# Substitutions in a nanobody against a peptidoglycan binding-like domain

The starting design is a nanobody modelled against a peptidoglycan binding-like domain-containing protein from unclassified Candidatus Omnitrophota. The target sequence may be just one domain of that protein. All structures and changes in binding described here are computed, not measured.

Target sequence: MSRIGQEASLDSQIGEVKQRLSVKQIQTALKNAGYFQGEVDGKMGKQTRQAIRDFQKANNLQVDGRVGKNTSKALLAYLENKVK

Starting design: QVQLQESGGGTVQPGGSLKLSCSAAPEIASRINFMGWFRQAPGQEREFVAGIVWESGSTYYADSVKGRFTISRDNAMNAVYLQMNSVKAEDTAVYYCAARGPGGGGWRPSSFDYWGQGTQVTVSS

Predicted complex (target, then binder):
């Protein structure tokens, strides 16, 4: 467990952890982007996972249905910007 | 050169139904990943109505039409349909079919590459 030799890597990892979205945030962002039609209920169900895949295709991301770093970054735009 | 062709517009009473159709030319079929309907009322900006994702079959709707309009697709015909039920005066607009490939982001007019010429829907009593 070495903290000193990984300070730059730790800062990058901390930044990525801070961008982790809750399921409700994911659903809200997908709804704002126009890819989610269900209830924002915080449950990662079939409709939410399909919405993630559709969103990923629409943003030239890897279509795997998983909200990793790149998908989270793209979703953040739809939580902060609701401008038409 | 016709890449998308709409049909089915017309006059309908409030509470009535109408079905719009849109055919995609075979030349663009392999490029379509997203297809849908937009509408524009006089003095308004073009707005999203309904869309379908080609690969998944997922459908998406503007809040104003949920429960009343249904988008569907015929894969063999490279066509999409918009079934408009329980129409209201506010549904009066020119309806445009639109299509695009991946990478366009959301369901916004600026994200779509192919457009039909539009078909008028008028809701009047």
């Amino acid at each position: 467990m070495s903290r000193i030799g990984q300070e730059a890597s730790l800062d990058s990892q901390i930044g990525e952890v801070k961008q982790r979205l809750s399921v409700k945030q994911i659903q809200t962002a997908l709804k704002n982007a126009g890819y989610f039609q269900g209830e924002v209920d915080g449950k990662m169900g079939k409709q939410t996972r399909q919405a993630i895949r559709d969103f990923q295709k629409a943003n030239n991301l890897q279509v795997d249905g998983r909200v990793g770093k790149n998908t989270s970054k793209a979703l953040l735009a739809y939580l902060e910007n609701k401008v038409k | 050169q016709v890449q998308l062709q709409e049909s089915g517009g017309g006059t309908v009473q409030p509470g009535g139904s109408l079905k719009l159709s849109c055919s995609a030319a075979p030349e663009i079929a392999s490029r379509i990943n997203f297809m849908g309907w937009f509408r524009q009322a006089p003095g308004q900006e073009r707005e999203f109505v309904a869309g379908i994702v080609w690969e998944s079959g997922s459908t998406y709707y503007a809040d104003s039409v949920k429960g009343r309009f249904t988008i569907s697709r015929d894969n063999a015909m490279n066509a999409v349909y918009l079934q408009m039920n329980s129409v209201k005066a506010e549904d009066t607009a020119v309806y445009y079919c639109a299509a695009r490939g991946p990478g366009g982001g959301g369901w916004r007019p600026s994200s779509f590459d192919y457009w039909g010429q539009g078909t008028q829907v008028t809701v009047s009593s």

Residues are numbered sequentially along each chain, not by an antibody scheme. The nanobody sits against a target helix carrying D54, K57 and A58, and a loop running from G34 to Q37. In CDR1, binder N33 and F34 lie against target K57, and F34 also touches target Y35 and A58. CDR2 surrounds target D54 with V53, S56, S58 and Y60. In CDR3, glycines 103 to 105 hydrogen-bond to the backbone of target A58, while R100 and W107 meet target Y35.

1. S to R at position 58 is worth a look, because it impairs predicted binding. This CDR2 serine hydrogen-bonds to target D54, and the mutant has no reliable pose. Arginine could pair with an aspartate, but may be too long for a spot that a short hydroxyl already reaches.

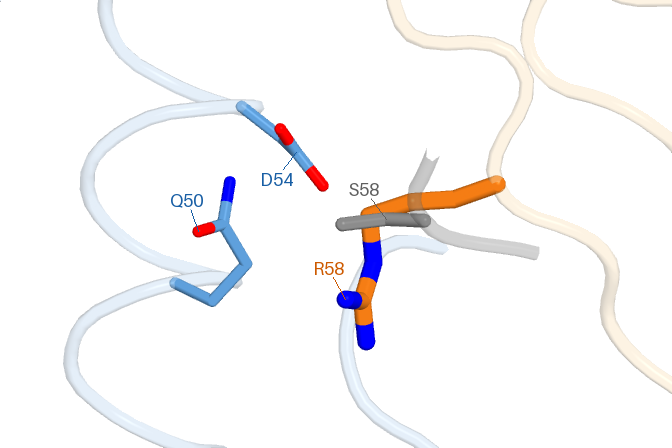
S to R at position 58 near target Q50 and D54, with the old side chain gray, the new one orange and target residues blue. Only one of the repeated predictions is pictured each time, with dashes for its possible hydrogen bonds; the discussion ignores those that don't recur across predictions.

2. Quick pass on S to D at position 56: it seems to hurt predicted binding. Binder S56 also hydrogen-bonds to target D54, and again no dependable pose emerges. Aspartate would bring one negative charge up against another, which probably explains the loss.

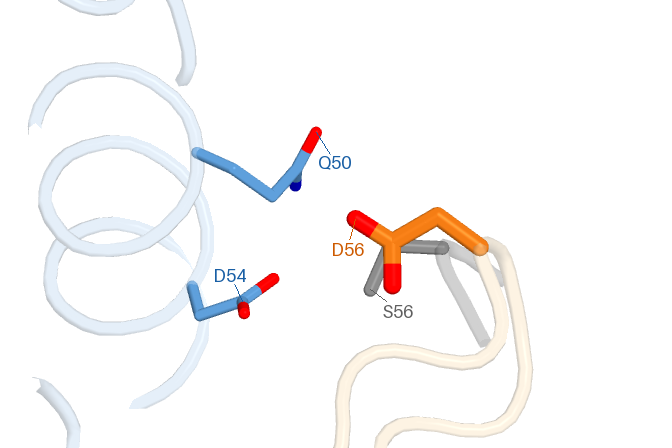
S to D at position 56, overlaid on the earlier pose, with target Q50 and D54.

3. For the mutant with F to W at position 34 and G to Y at position 105, predicted affinity declines. Binder F34 rests against target Y35, K57 and A58, while G105 bonds through its backbone to target Y35 and A58. Either enlargement could crowd the interface, but the pose is too uncertain to tell.

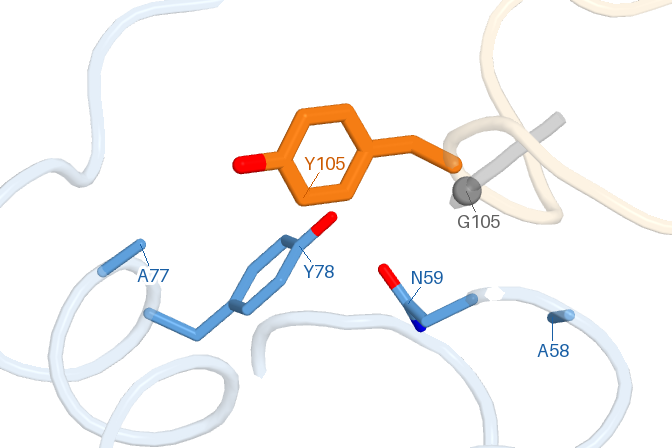
G to Y at position 105, overlaid on the earlier pose, with target A58, N59, A77 and Y78.

4. Together, E to D at position 55 and R to E at position 108 stabilize the modelled complex. Binder D55 keeps the salt bridge to target K57 and now packs against it too. Binder R108 only grazed target Y78, and E108 makes no lasting contact. The shorter acid may fit the lysine more snugly, or the charge reversal may suit this lysine-rich target; the two effects cannot be separated. This becomes the best design so far, and both substitutions carry forward.

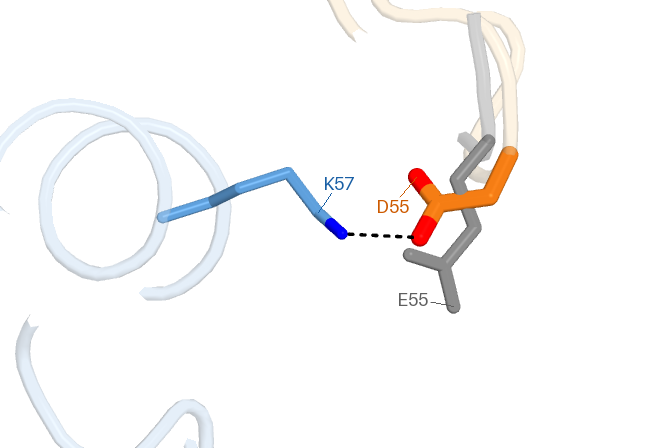
E to D at position 55, with target K57.

5. The pairing of G to L at position 103 with G to S at position 105 deserves a look, as it severely impairs predicted binding. In the best design so far, these glycines make backbone hydrogen bonds, G103 to target K57 and G105 to target Y35 and A58. The mutant cannot be placed reliably. Glycine allows close approach and unusual backbone angles, which side chains may prevent.

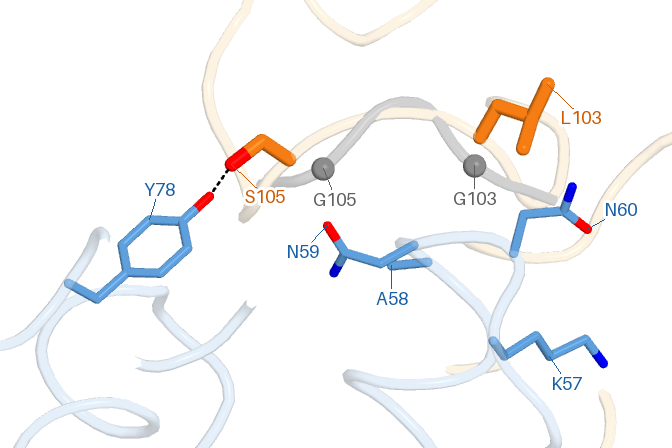
G to L at position 103 and G to S at position 105, with target K57, A58, N59, N60 and Y78.

6. A quick pass on F to A at position 34 with S to F at position 58 suggests much weaker predicted binding. One substitution removes the ring lying against target Y35, K57 and A58; the other trades a hydrogen bond to target D54 for hydrophobic bulk. The pose is uncertain, and either could be responsible.

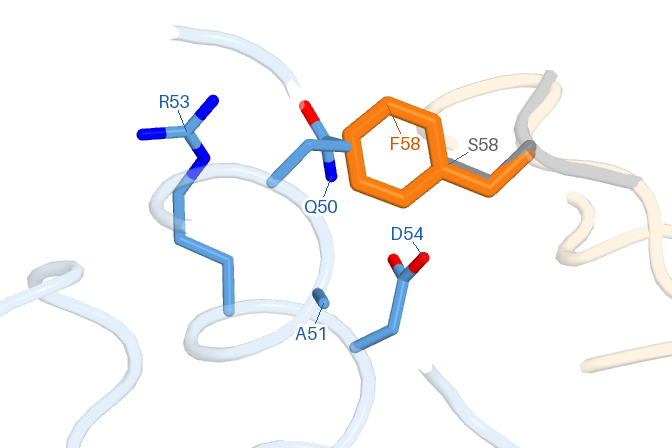
S to F at position 58, overlaid on the earlier pose, with target Q50, A51, R53 and D54.

7. With V to I at position 53 and G to K at position 104, predicted affinity falls. Binder I53 keeps valine's contact with target D54 and adds target Y35. Binder K104 only brushes target A58 and N59, losing glycine's backbone bond to A58, and neighbouring CDR3 bonds rearrange. This mutant alone cannot show which substitution is costly.

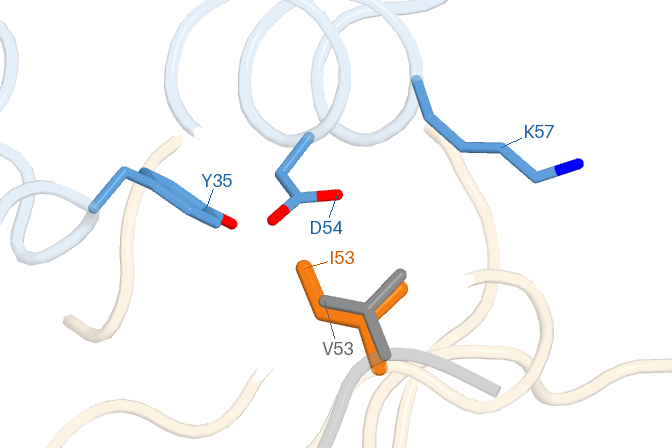
V to I at position 53, with target Y35, D54 and K57.

8. Changing N to L at position 33 destabilizes the modelled complex. Both side chains lie against target K57. Farther off, binder G105 loses its bond to target A58, G103 switches from target K57 to A58, and G106 and E108 gain bonds to target Y78. These contacts offer no clear explanation.

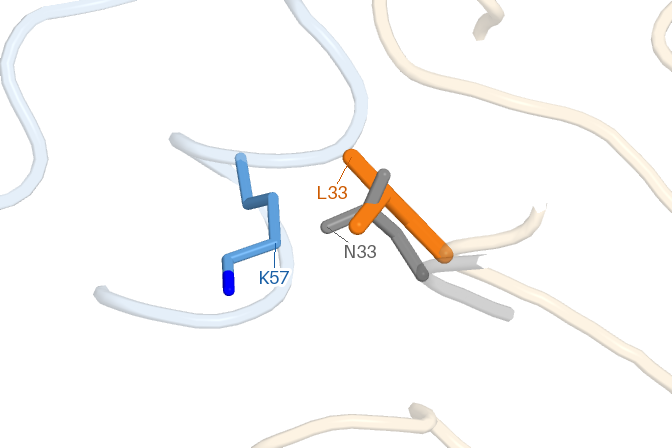
N to L at position 33, with target K57.

9. F to L at position 34 with V to I at position 53 merits a look, because it greatly impairs predicted binding. Binder L34 touches only target A58, giving up Y35 and K57. Although binder I53 reaches target Y35, that apparently does not compensate, and glycines 103 to 105 lose their bonds to the backbone of target K57 and A58.

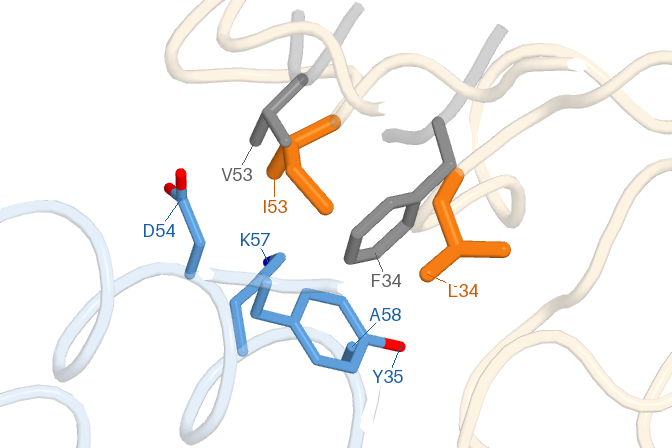
F to L at position 34 and V to I at position 53, with target Y35, D54, K57 and A58.

10. Quick pass on P to L at position 102 with G to I at position 105: predicted binding seems to suffer badly. Binder P102 only skims target K57 and N60, whereas G105 is hydrogen-bonded to the target. No trustworthy pose results. Losing proline's rigidity or adding a branched side chain could each distort CDR3.

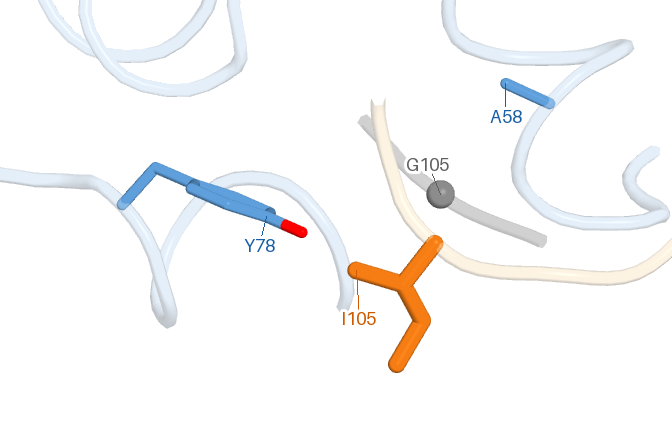
G to I at position 105, overlaid on the earlier pose, with target A58 and Y78.

11. For the mutant with G to P at position 106, predicted affinity declines. The glycine lightly touches target A33 and Y35, while proline packs against target A33 and Y78. Proline also restricts the backbone and removes its amide hydrogen, which may cost more than the added packing returns.

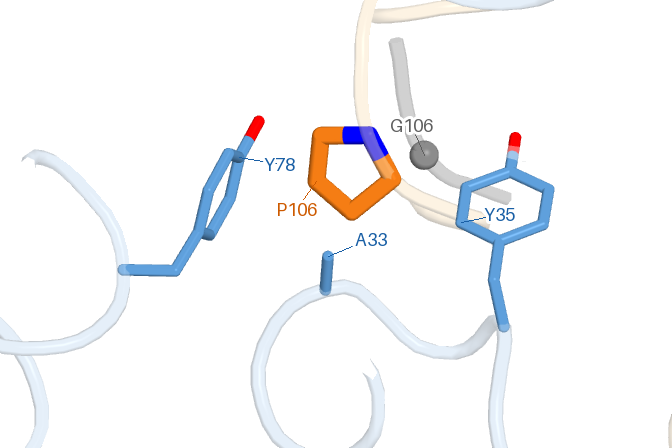
G to P at position 106, with target A33, Y35 and Y78.

12. On its own, F to L at position 34 strongly destabilizes the modelled complex. Leucine again keeps only target A58, and binder R100, G103 and G104 lose their earlier hydrogen bonds as CDR3 forms others. This substitution is therefore enough to account for a loss like that of mutant 9. The flat phenyl ring probably spans target Y35 and K57 in a way leucine cannot.

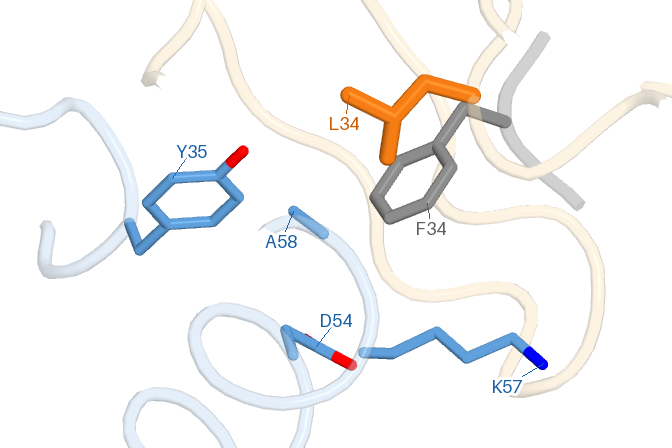
F to L at position 34, with target Y35, D54, K57 and A58.

13. F to I at position 34 with G to S at position 105 is worth examining, because it sharply impairs predicted binding. The mutant has no convincing pose. Isoleucine, like leucine, lacks the ring that meets target Y35 and K57, though serine may also disturb the binder's backbone bonds to target Y35 and A58.

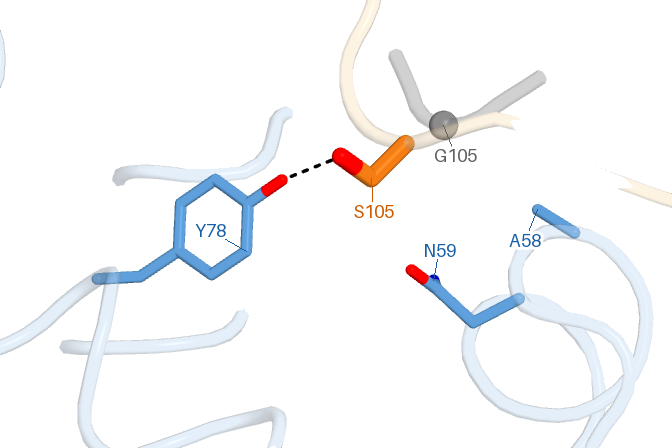
G to S at position 105, with target A58, N59 and Y78.

14. At a quick pass, R to T at position 100 with G to V at position 105 seems to hurt predicted binding greatly. Binder R100 hydrogen-bonds to target Y35, but the shorter threonine finds no stable partner. Binder V105 merely grazes target A58 and N59, without glycine's backbone bonds. Both losses plausibly contribute.

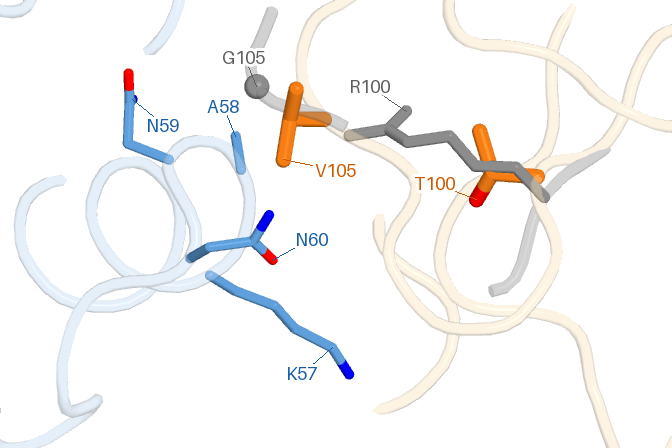
G to V at position 105 and R to T at position 100, with the old binder overlaid on the new pose beside target K57, A58, N59 and N60.

15. With N to R at position 33 and G to S at position 105, predicted affinity drops steeply. The pose is unresolved. Arginine would put a positive charge where asparagine lies against target K57, but serine at binder position 105, shared with mutants 5 and 13, is also suspect.

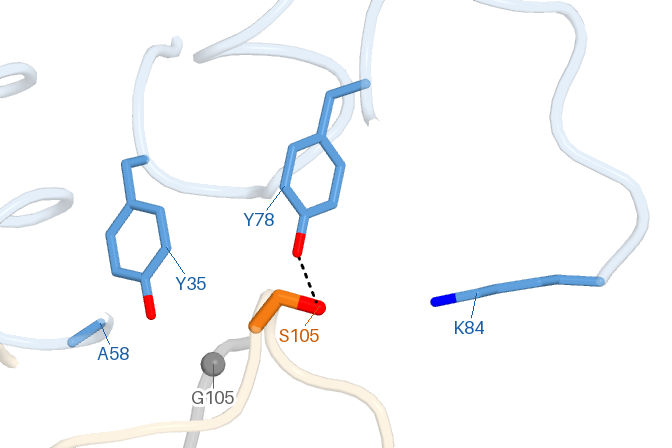
G to S at position 105, with target Y35, A58, Y78 and K84.

16. Combining V to R at position 53 with G to L at position 105 greatly destabilizes the modelled complex. Binder V53 sits against target D54 and G105 bonds to target Y35 and A58, but the mutant finds no reliable placement. Both new side chains may be too large, despite arginine's complementary charge to the aspartate.

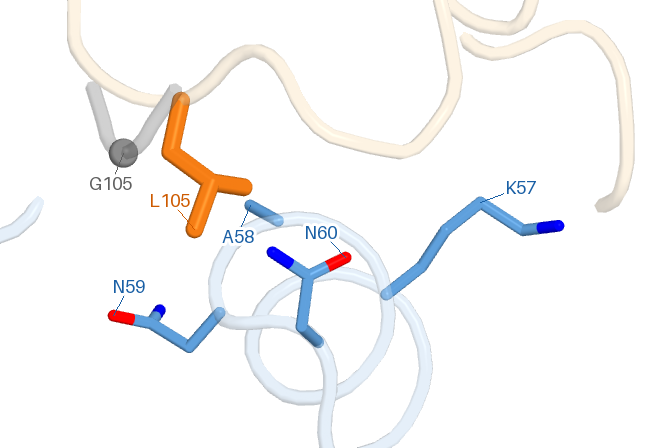
G to L at position 105, overlaid on the earlier pose, with target K57, A58, N59 and N60.

17. G to K at position 104 is worth a look, because it greatly improves predicted binding. Lysine keeps the backbone bond to target A58. Binder R100 trades its bond to target Y35 for packing and a backbone contact at A58, G103 moves from target K57 to A58, and Y60 loses its bond to target Y35. The lysine shows no salt bridge, so the gain may come from reshaping CDR3. It also suggests that isoleucine at binder position 53 is the liability in mutant 7, at least alongside K104. This substitution is kept.

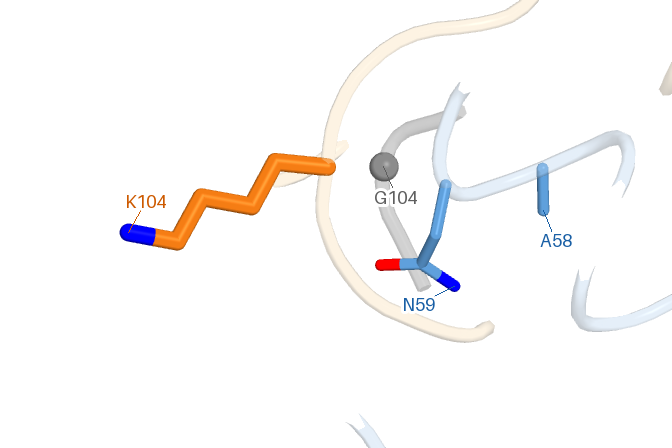
G to K at position 104, with the old binder overlaid on the new pose beside target A58 and N59.

The best design overall carries E to D at position 55, G to K at position 104 and R to E at position 108. It is predicted to bind far better than the starting design, with moderate confidence in the modelled interface.

Final design: QVQLQESGGGTVQPGGSLKLSCSAAPEIASRINFMGWFRQAPGQEREFVAGIVWDSGSTYYADSVKGRFTISRDNAMNAVYLQMNSVKAEDTAVYYCAARGPGKGGWEPSSFDYWGQGTQVTVSS

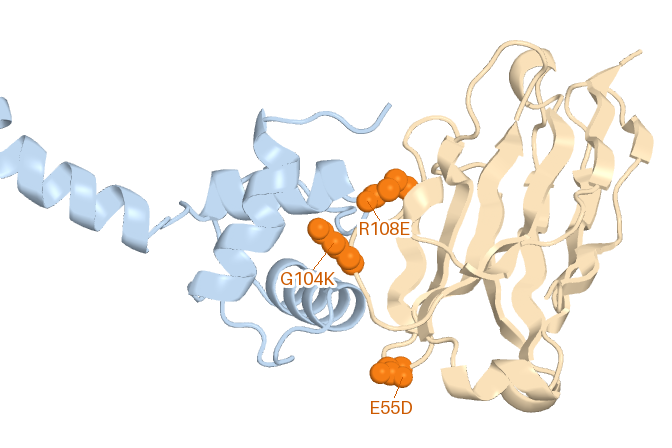
The final complex, with the target pale blue, the binder pale orange and side chains that differ from the start as orange spheres.

The predictions favor a binder that holds both the target's helix and its adjoining loop. Target D54 suits small hydroxyl side chains at binder positions 56 and 58, supported by V53 and Y60. Target K57 suits an acid at binder position 55, with asparagine at 33. Phenylalanine at binder position 34 spans target Y35, K57 and A58, while binder Y60 and W107 cover the loop.

In CDR3, the predictions favor backbone bonding to target A58 and N59, with R100, G103, K104 and G105, while G106 and E108 reach target Y78. Every mutant replacing binder G105 fares worse, though each carries a second substitution. Also disfavored on the binder are leucine at 33 or 34, an acid at 56, bulk at 53 or 58, and proline at 106.